A protein surface that mixes charges of both signs with amides and a few nonpolar side chains poses a problem of compensation: each polar group that a binder covers gives up water and needs a suitable partner in return. The autophagy-related protein ATG27 of Vanderwaltozyma polyspora set this problem for an antibody Fv. However plausible they seem, the structures and binding effects described here were computed, and none was measured.

Target sequence: LKCANNRVLRKYHIDKHSAKKSVARDTPPSKTTEKWYVNPCEEHPADDIYDGCDKSDDICGIVMVDLPVFNKDPFVIKRIEATDMASFTATEESNALVLRYTGISWGQNMVAANIRYFCDKNSNEDEITSSIWANNDISIIIKGPSGCKK

Starting Fv: VH: QVQLVQSGAEVKKPGSSVKVSCKASGYTFTEYWMNWVRQAPGQGLEWIGIIYPGDSDTRYNAKFQGRVTITVDKSTTTAYMELSSLRSEDTAVYFCARLEFEGWYEAFDIWGQGTTVTVSS VL: DIQMTQSPSSLSASVGDRVTITCKASQSIRYYVAWYQQKPGKAPKFLIYAASSLQSGVPDRFSGSGSGTDFTLTISSLQPEDFATYFCQQYYSYPYTFGQGTKLEIK

A model of the two together, with the target as the first chain:
């Protein structure tokens, strides 16, 4: 009942939503795709999440490389997973609900994730609008109903 | 000191109702979830329901839905559990218990002394 | 509802013994397990949260382990005050559910 009884999270519509996004970058001679899945509170995650993600993950990030010049299928080179067993805090900042996970393993590094939810009352779905690496941390911005107070 | 003090033992007939009180002291009543849990003689523990006194957000075990009502009185820092349509299998010790929720854990950290409810014809 | 099944139902032991009590969940509950001690005529006393974390003031002879579906409470060197009934409890989802209890008795 991580979210239902949490003094911060219980105030928000976060318990009914997950979010997915795929972001492509040109990295010649390859193409790199980052896929993100964020589901901190949804009890029944979708069956069709990204290959290599665990349904119990709060956060899953996958980096894939596509080498079209060599006519090879895309393959995963990095996977980032966070669960509620990692250090987890929920806070309110200015306009955002903020979830912070620490102690996440990425290759041989330890990273942190910051998930910022902004309210969008005009949407029925959460949308990942940004996924940015800085100083070994991943910052993810989500706009949608989860950032709206009940 | 943090304390939950419950009302005294009750003897009830089948089909009647019982209302058990739980007076809280020594902490901010509106900041902690309050639970009701029962224990039949020689048996394990069974969760009845939960209320957040700050806004009266209330959840029930489906087994008791329709027969149980959990309420609070913020002015007296007292929680109540009312169970209706009593049956002999409702004979148990009824506990109130405070839920501590902090970061990654939940626990019933403070319990009332228990209220024995006996249902007999 | 998530069922919590404890084993054994009762256990006889002597002061100084190492005691192990197990708890199995009917589905994965990750580490959302608490353990309680209850003496006759008393309310339960909270011992362990998150499967393995000791509550403040609980003697370090108590320890917990496990994740997923299988959980263990261990008392490393039994003391006279440890003879009681022990319960596991899941807090992964509503309704909260408890194991049926393990009665620890003097041999």
């Amino acid at each position: 009942l991580k979210c239902a009884n949490n003094r911060v999270l219980r105030k928000y519509h976060i318990d009914k939503h997950s979010a997915k996004k795929s972001v492509a970058r040109d990295t010649p001679p390859s193409k790199t795709t980052e896929k993100w899945y964020v589901n901190p509170c949804e009890e029944h995650p979708a069956d069709d999440i990204y290959d290599g993600c665990d349904k119990s993950d709060d956060i899953c990030g996958i980096v894939m490389v596509d080498l079209p010049v060599f006519n090879k299928d895309p393959f995963v080179i990095k996977r980032i997973e966070a669960t509620d067993m990692a250090s987890f805090t929920a806070t309110e900042e200015s306009n955002a609900l903020v979830l912070r996970y620490t102690g996440i393993s990425w290759g041989q590094n330890m990273v942190a994730a910051n998930i910022r939810y902004f309210c969008d009352k005009n949407s029925n779905e959460d949308e990942i609008t940004s996924s940015i690496w800085a100083n070994n941390d991943i910052s993810i911005i989500i706009k949608g109903p989860s950032g709206c107070k009940k | 000191q943090v304390q939950l003090v419950q009302s005294g033992a009750e003897v009830k007939k089948p089909g009647s109702s019982v209302k058990v009180s739980c007076k809280a002291s020594g902490y901010t009543f509106t900041e902690y979830w309050m639970n009701w849990v029962r224990q039949a003689p020689g048996q394990g523990l069974e969760w009845i329901g939960i209320i957040y006194p700050g806004d009266s957000d209330t959840r029930y075990n489906a087994k008791f839905q329709g027969r149980v009502t959990i309420t609070v009185d913020k002015s007296t820092t007292t929680a109540y559990m009312e169970l209706s349509s009593l049956r002999s299998e409702d004979t148990a010790v009824y506990f109130c218990a405070r839920l501590e929720f902090e970061g990654w854990y939940e626990a019933f950290d403070i319990w009332g002394q228990g209220t024995t409810v006996t249902v007999s014809s | 509802d998530i069922q919590m099944t404890q084993s054994p139902s009762s256990l006889s032991a002597s002061v100084g013994d190492r005691v192990t009590i197990t708890c199995k969940a009917s589905q994965s509950i990750r580490y959302y397990v608490a353990w309680y001690q209850q003496k006759p005529g008393k309310a339960p006393k909270f011992l362990i949260y998150a499967a393995s974390s000791l509550q403040s003031g609980v003697p370090d002879r108590f320890s917990g382990s496990g994740s997923g579906t299988d959980f263990t409470l261990t008392i490393s060197s039994l003391q006279p005050e440890d003879f009681a009934t022990y319960f596991c409890q899941q807090y992964y989802s509503y309704p909260y559910t408890f194991g049926q209890g393990t009665k620890l008795e003097i041999k």

Binder residues are marked HC (heavy chain) or LC (light chain), and each chain is numbered sequentially. The starting Fv, for which no reliable binding geometry emerged, served as the first running best.

Variant 1, HC E31D/E100Y with LC Y31T, ranked just as poorly as the start. Shortening one acid, exchanging another for a phenol and replacing a tyrosine with a small alcohol left the placement of the Fv uncertain, so there were no contacts to interpret. The mutations were dropped.

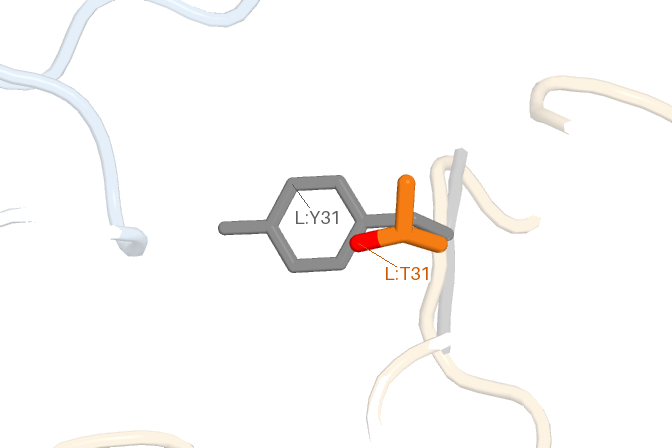
LC Y31T, with the old binder laid onto the new pose, has its old side chain in gray and its new one in orange; target residues, blue in the close-ups, are here too distant to be drawn. Only one of the repeated predictions is pictured each time, with dashes for its possible hydrogen bonds; the text goes by what most predictions agree on, which may be fewer bonds.

Variant 2 combined HC Y105K with LC Y31S and was favored by the calculation, becoming the running best. The Fv now took up a defined position, in which LC S31 hydrogen-bonded to target D84 through both backbone and side chain. A small hydroxyl beside a backbone amide suits a carboxylate well. HC K105 found no lasting partner, but removal of the tyrosine there may also have mattered, and neither mutation could be credited alone.

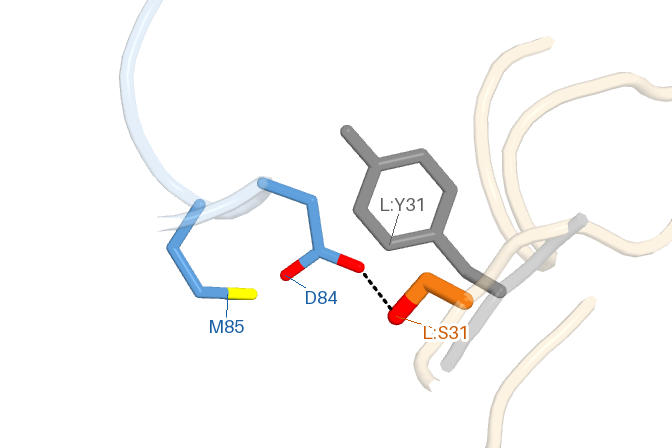
LC Y31S is shown beside target D84 and M85.

In variant 3, HC E31D/Y52W was predicted to be neutral and was not kept. HC residue 31 bonded to target R7 through its backbone, which plausibly made the length of the acid unimportant. In CDR-H2, tryptophan lay against target R10 as tyrosine had; either ring offers a flat face to an arginine.

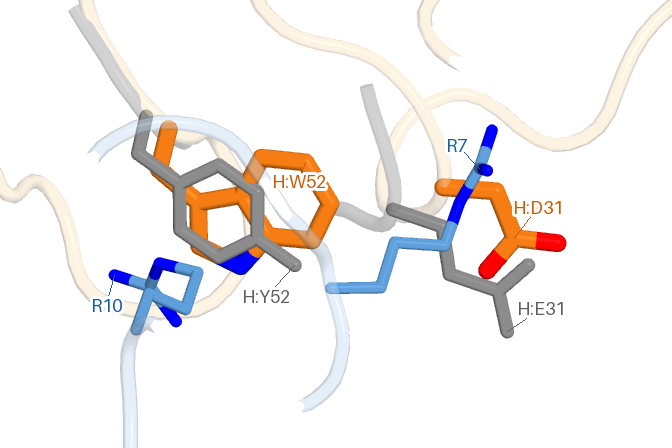
HC Y52W and E31D appear with target R7 and R10.

Variant 4 carried HC Y52W alone and ranked level with the running best, which stayed in place. The larger ring reached target R7 as well as R10, and LC Y32 met target K2, while the backbone bond from LC S31 to target D84 disappeared. These gains and losses may have offset each other.

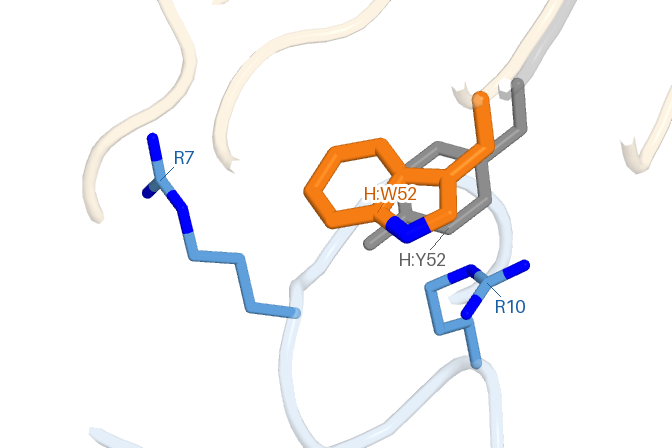
HC Y52W is drawn next to target R7 and R10.

For variant 5, HC Y52W/K105T, the calculation showed no clear preference, and the pair was set aside. The indole again spanned target R7 and R10, and threonine, like lysine, made no persistent contact. HC E31 gained a salt bridge to target R7, but HC W33, F101 and W104 drew away from target R10, N5 and T83, respectively.

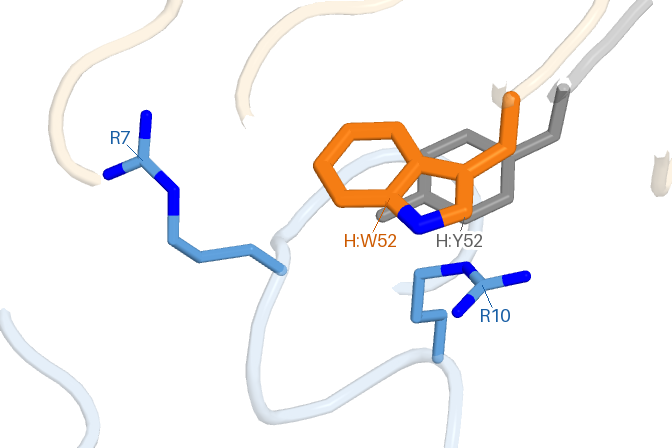
HC Y52W is seen in this variant with target R7 and R10.

Variant 6, HC W104F, left predicted binding about the same and was not retained. This CDR-H3 tryptophan had nestled among target K2, T83, D84 and F88 and hydrogen-bonded to the backbone of A86. Phenylalanine lacked the donor but kept those neighbors and also lay against target D58, A86 and Y101. The broader packing may have compensated for the missing bond.

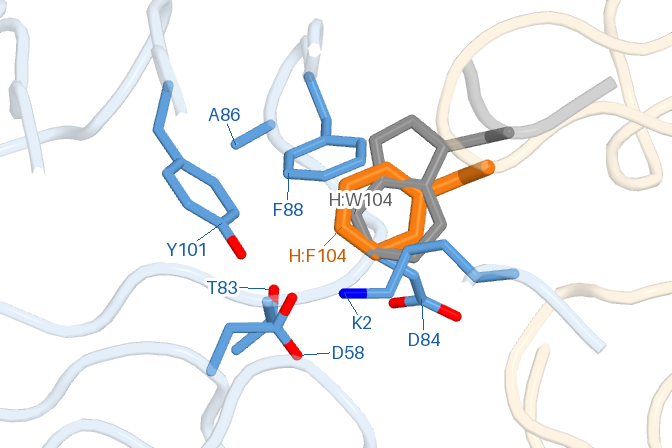
HC W104F is surrounded by target K2, D58, T83, D84, A86, F88 and Y101.

Variant 7, HC I50Q/Y52W/I110Y with LC A50K, was predicted to bind more tightly, and all four mutations were carried forward. In CDR-L2, where alanine had not engaged the target, LC K50 rested against target D84 and bonded to its backbone, bringing a positive charge near an acidic residue. LC S31 meanwhile lost its bonds to D84.

HC Q50 only grazed target N5, as isoleucine had, although HC R59 gained a bond to the backbone of target A4. HC W52 covered target R7 and R10, and HC Y110 remained outside the interface. Since HC Y52W alone had been neutral, the lysine offered an attractive explanation, but it was never tested separately.

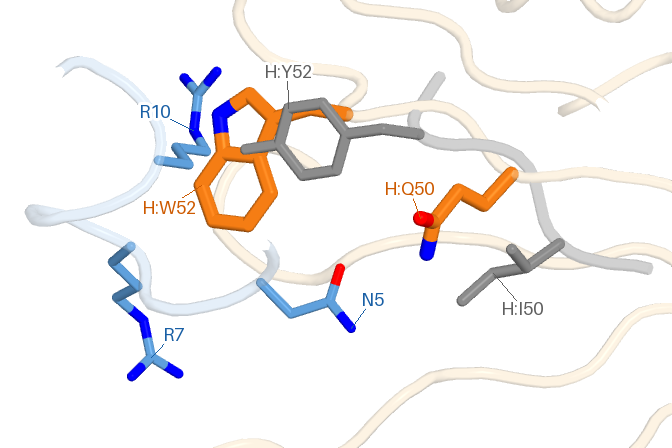
HC Y52W and I50Q are shown with target N5, R7 and R10.

Variant 8 introduced HC W104R and LC R30S/S93L/Y94H, a set predicted to destabilize the complex and therefore discarded. HC R104 traded the tryptophan's extensive packing for contact with target M85 and bonds to the backbone of D84 and M85. LC S30 could hydrogen-bond to target E42, but lost the arginine's salt bridge there and its hold on target S56. LC H94 stayed against target L1 without the tyrosine's bond to N5, while LC residue 93 remained marginal. Any of these losses could have outweighed the new bonds formed elsewhere.

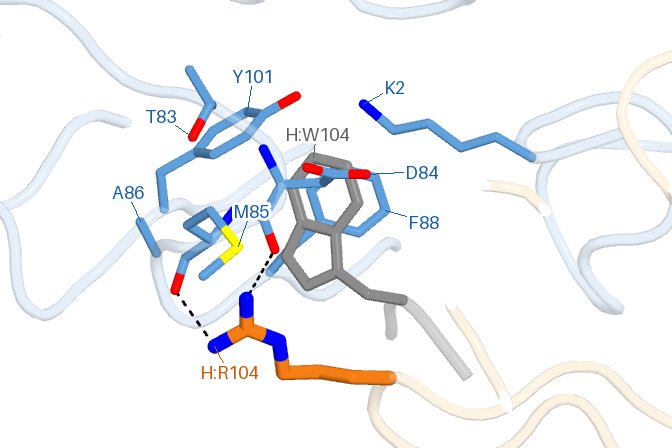
HC W104R appears among target K2, T83, D84, M85, A86, F88 and Y101.

Variant 9, HC E102W/G103I/E106L with LC S31N/Y92S, ranked worse and was also dropped. HC L106 lay against target L1, K2 and N5 but could not reproduce the glutamate's hydrogen bond to N5. Neither HC W102 nor I103 engaged the target steadily, and LC N31 merely brushed it. New bonds appeared, including one between the backbones of LC S92 and target L1, yet HC F101 left target N5 and N6, and HC E31 released target R7. Replacing a flexible glycine may have distorted CDR-H3, though five simultaneous mutations obscured the cause.

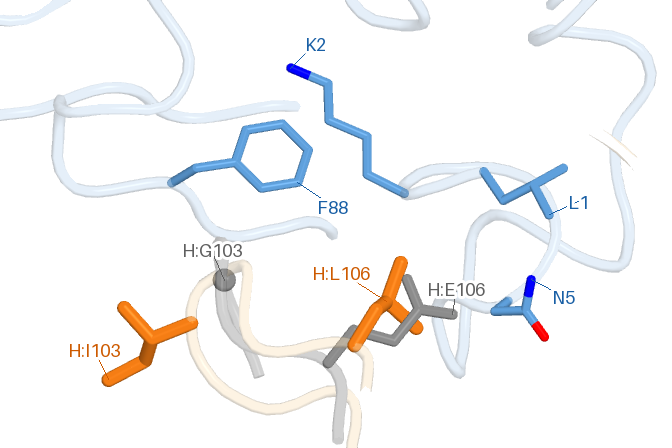
HC E106L and G103I are drawn with target L1, K2, N5 and F88.

In variant 10, HC E31D/K105T/Y110I with LC V33L/A34N was predicted to be beneficial and gave the new running best. HC D31 preserved the backbone bond to target R7, and none of the other mutated residues touched the target consistently, so their own contacts did not explain the gain. Nearby, LC R30 acquired a salt bridge to target D84 while easing off S56, and LC Y32 moved its hydrogen bond from target E42 to D84. The mutations at LC 33 and 34 may have repositioned CDR-L1 from beneath.

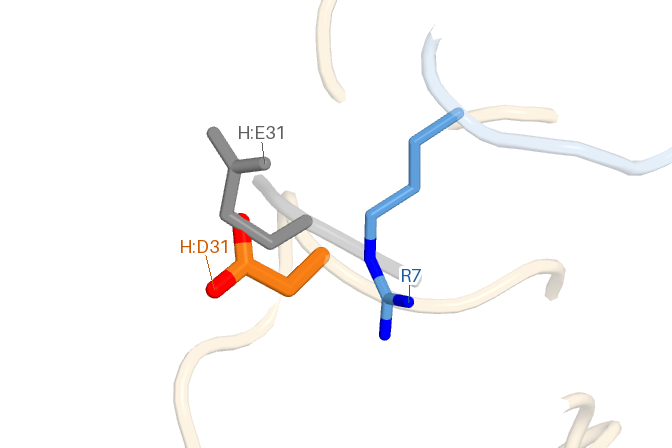
HC E31D is shown alongside target R7.

Variant 11, HC L99M with LC S53T/Q55E, ranked about the same and was not adopted. Methionine took over the leucine's contact with target N5, a conservative nonpolar exchange, and both LC positions stayed clear of the target. Additional polar contacts, among them a salt bridge from HC E102 to target R7, brought no evident advantage, perhaps because such pairs often barely repay the loss of their water.

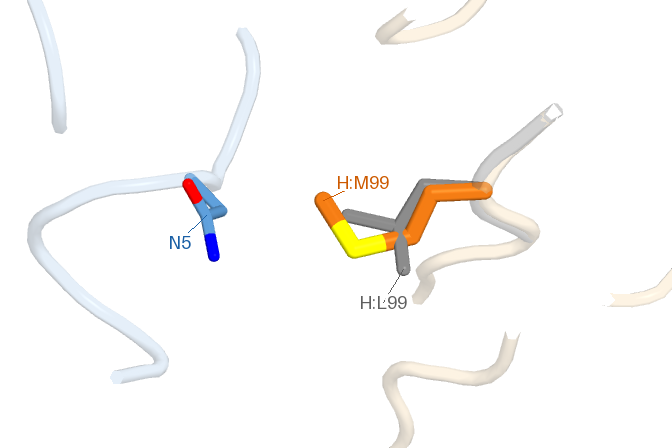
HC L99M is seen beside target N5.

Variant 12, HC W104F/A107Y, probably ranked worse, and the running best was kept. Phenylalanine touched the same side chains as tryptophan, so this time no extra neighbors offset the lost bond to the target A86 backbone. HC Y107 added bulk without a steady contact. Bonds from HC R59 to target A4 and from LC Y32 to target D84 vanished as others formed. Because HC W104F had been neutral in an earlier background, any penalty might have come from the tyrosine or from the altered surroundings.

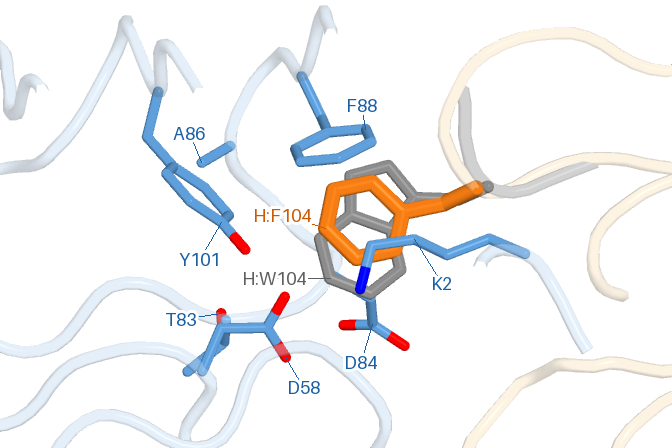
HC W104F is drawn with target K2, D58, T83, D84, A86, F88 and Y101.

With HC Q50I and LC R30K/S31R, variant 13 was predicted to bind more weakly and was rejected. LC R30 had paired with both target E42 and D84, as a broad guanidinium group can, whereas lysine bridged only to E42. LC R31 leaned on target D84 and M85 without replacing that salt bridge, and LC Y32 lost its bond to D84. The bond from HC R59 to target A4, which had arrived with HC Q50, also disappeared. Changes in either chain could have been responsible.

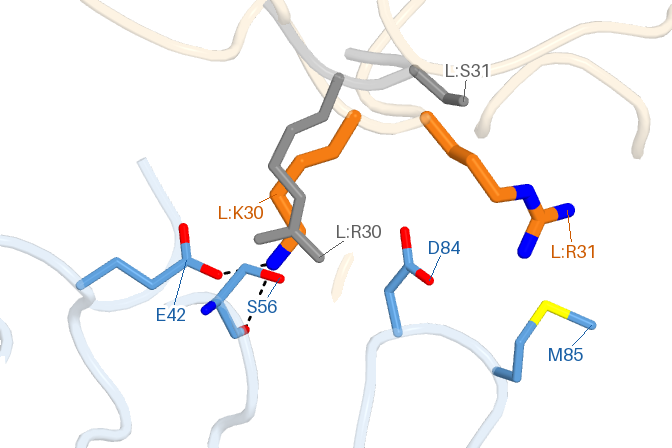
LC R30K and S31R appear with target E42, S56, D84 and M85.

Variant 14, HC F101I, was predicted to be neutral and was not kept. Phenylalanine had stretched across target N5, N6 and R7; isoleucine reached only N5, and HC L99 lost its own contact there. The ring's wider coverage of this polar stretch apparently contributed little.

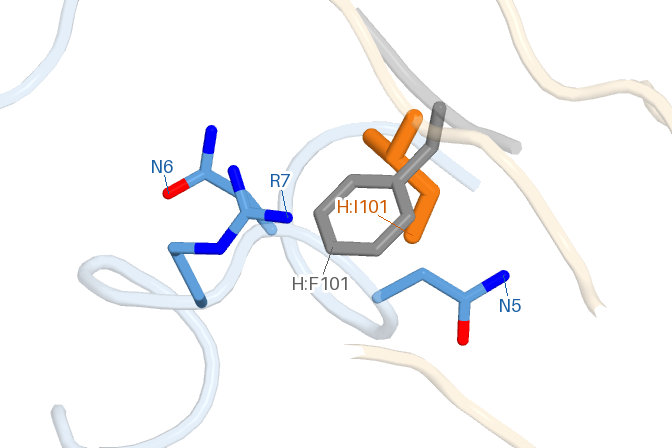
HC F101I is shown near target N5, N6 and R7.

The best design overall was variant 10, which ranked far better than the start and had an interface predicted with moderate confidence. Its net mutations were HC E31D/I50Q/Y52W/Y105T and LC Y31S/V33L/A34N/A50K.

Final Fv: VH: QVQLVQSGAEVKKPGSSVKVSCKASGYTFTDYWMNWVRQAPGQGLEWIGQIWPGDSDTRYNAKFQGRVTITVDKSTTTAYMELSSLRSEDTAVYFCARLEFEGWTEAFDIWGQGTTVTVSS VL: DIQMTQSPSSLSASVGDRVTITCKASQSIRSYLNWYQQKPGKAPKFLIYKASSLQSGVPDRFSGSGSGTDFTLTISSLQPEDFATYFCQQYYSYPYTFGQGTKLEIK

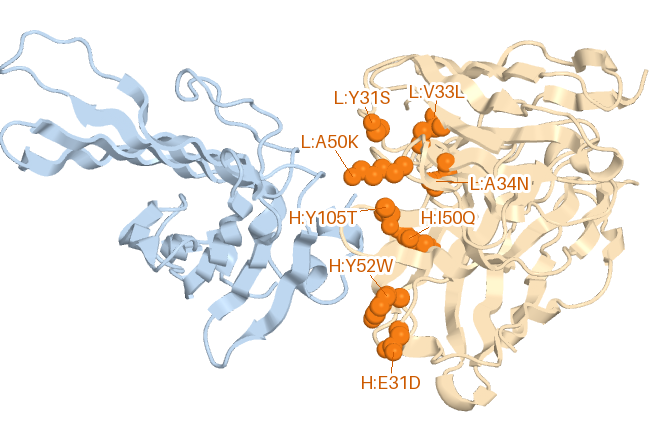
The whole final complex is shown with the target in pale blue, the binder in pale orange and the side chains that differ from the start as orange spheres.

Taken together, the predictions favored an aromatic residue at HC 104, among target K2, T83, F88 and Y101, with tryptophan also bonding to the A86 backbone. Facing target E42 and D84, they favored cations and hydroxyl donors: arginine at LC 30, lysine at LC 50 and tyrosines at LC 32 and 92. Target L1 and N5 were met by side chains that could both pack and hydrogen-bond, notably HC E106 and LC Y94 and Y96. Target R10 paired with HC D55 and D57 and accepted either tyrosine or tryptophan at HC 52, while HC 31, 99 and 101 tolerated replacements of similar character.

The changes to avoid, each disfavored only in combination with others, were replacing LC R30, putting arginine at HC 104, removing the existing hydrogen-bond partners of target N5 and crowding CDR-H3 with bulky residues. Added contacts often left the ranking unchanged, whereas every predicted improvement coincided with new polar contacts to target D84.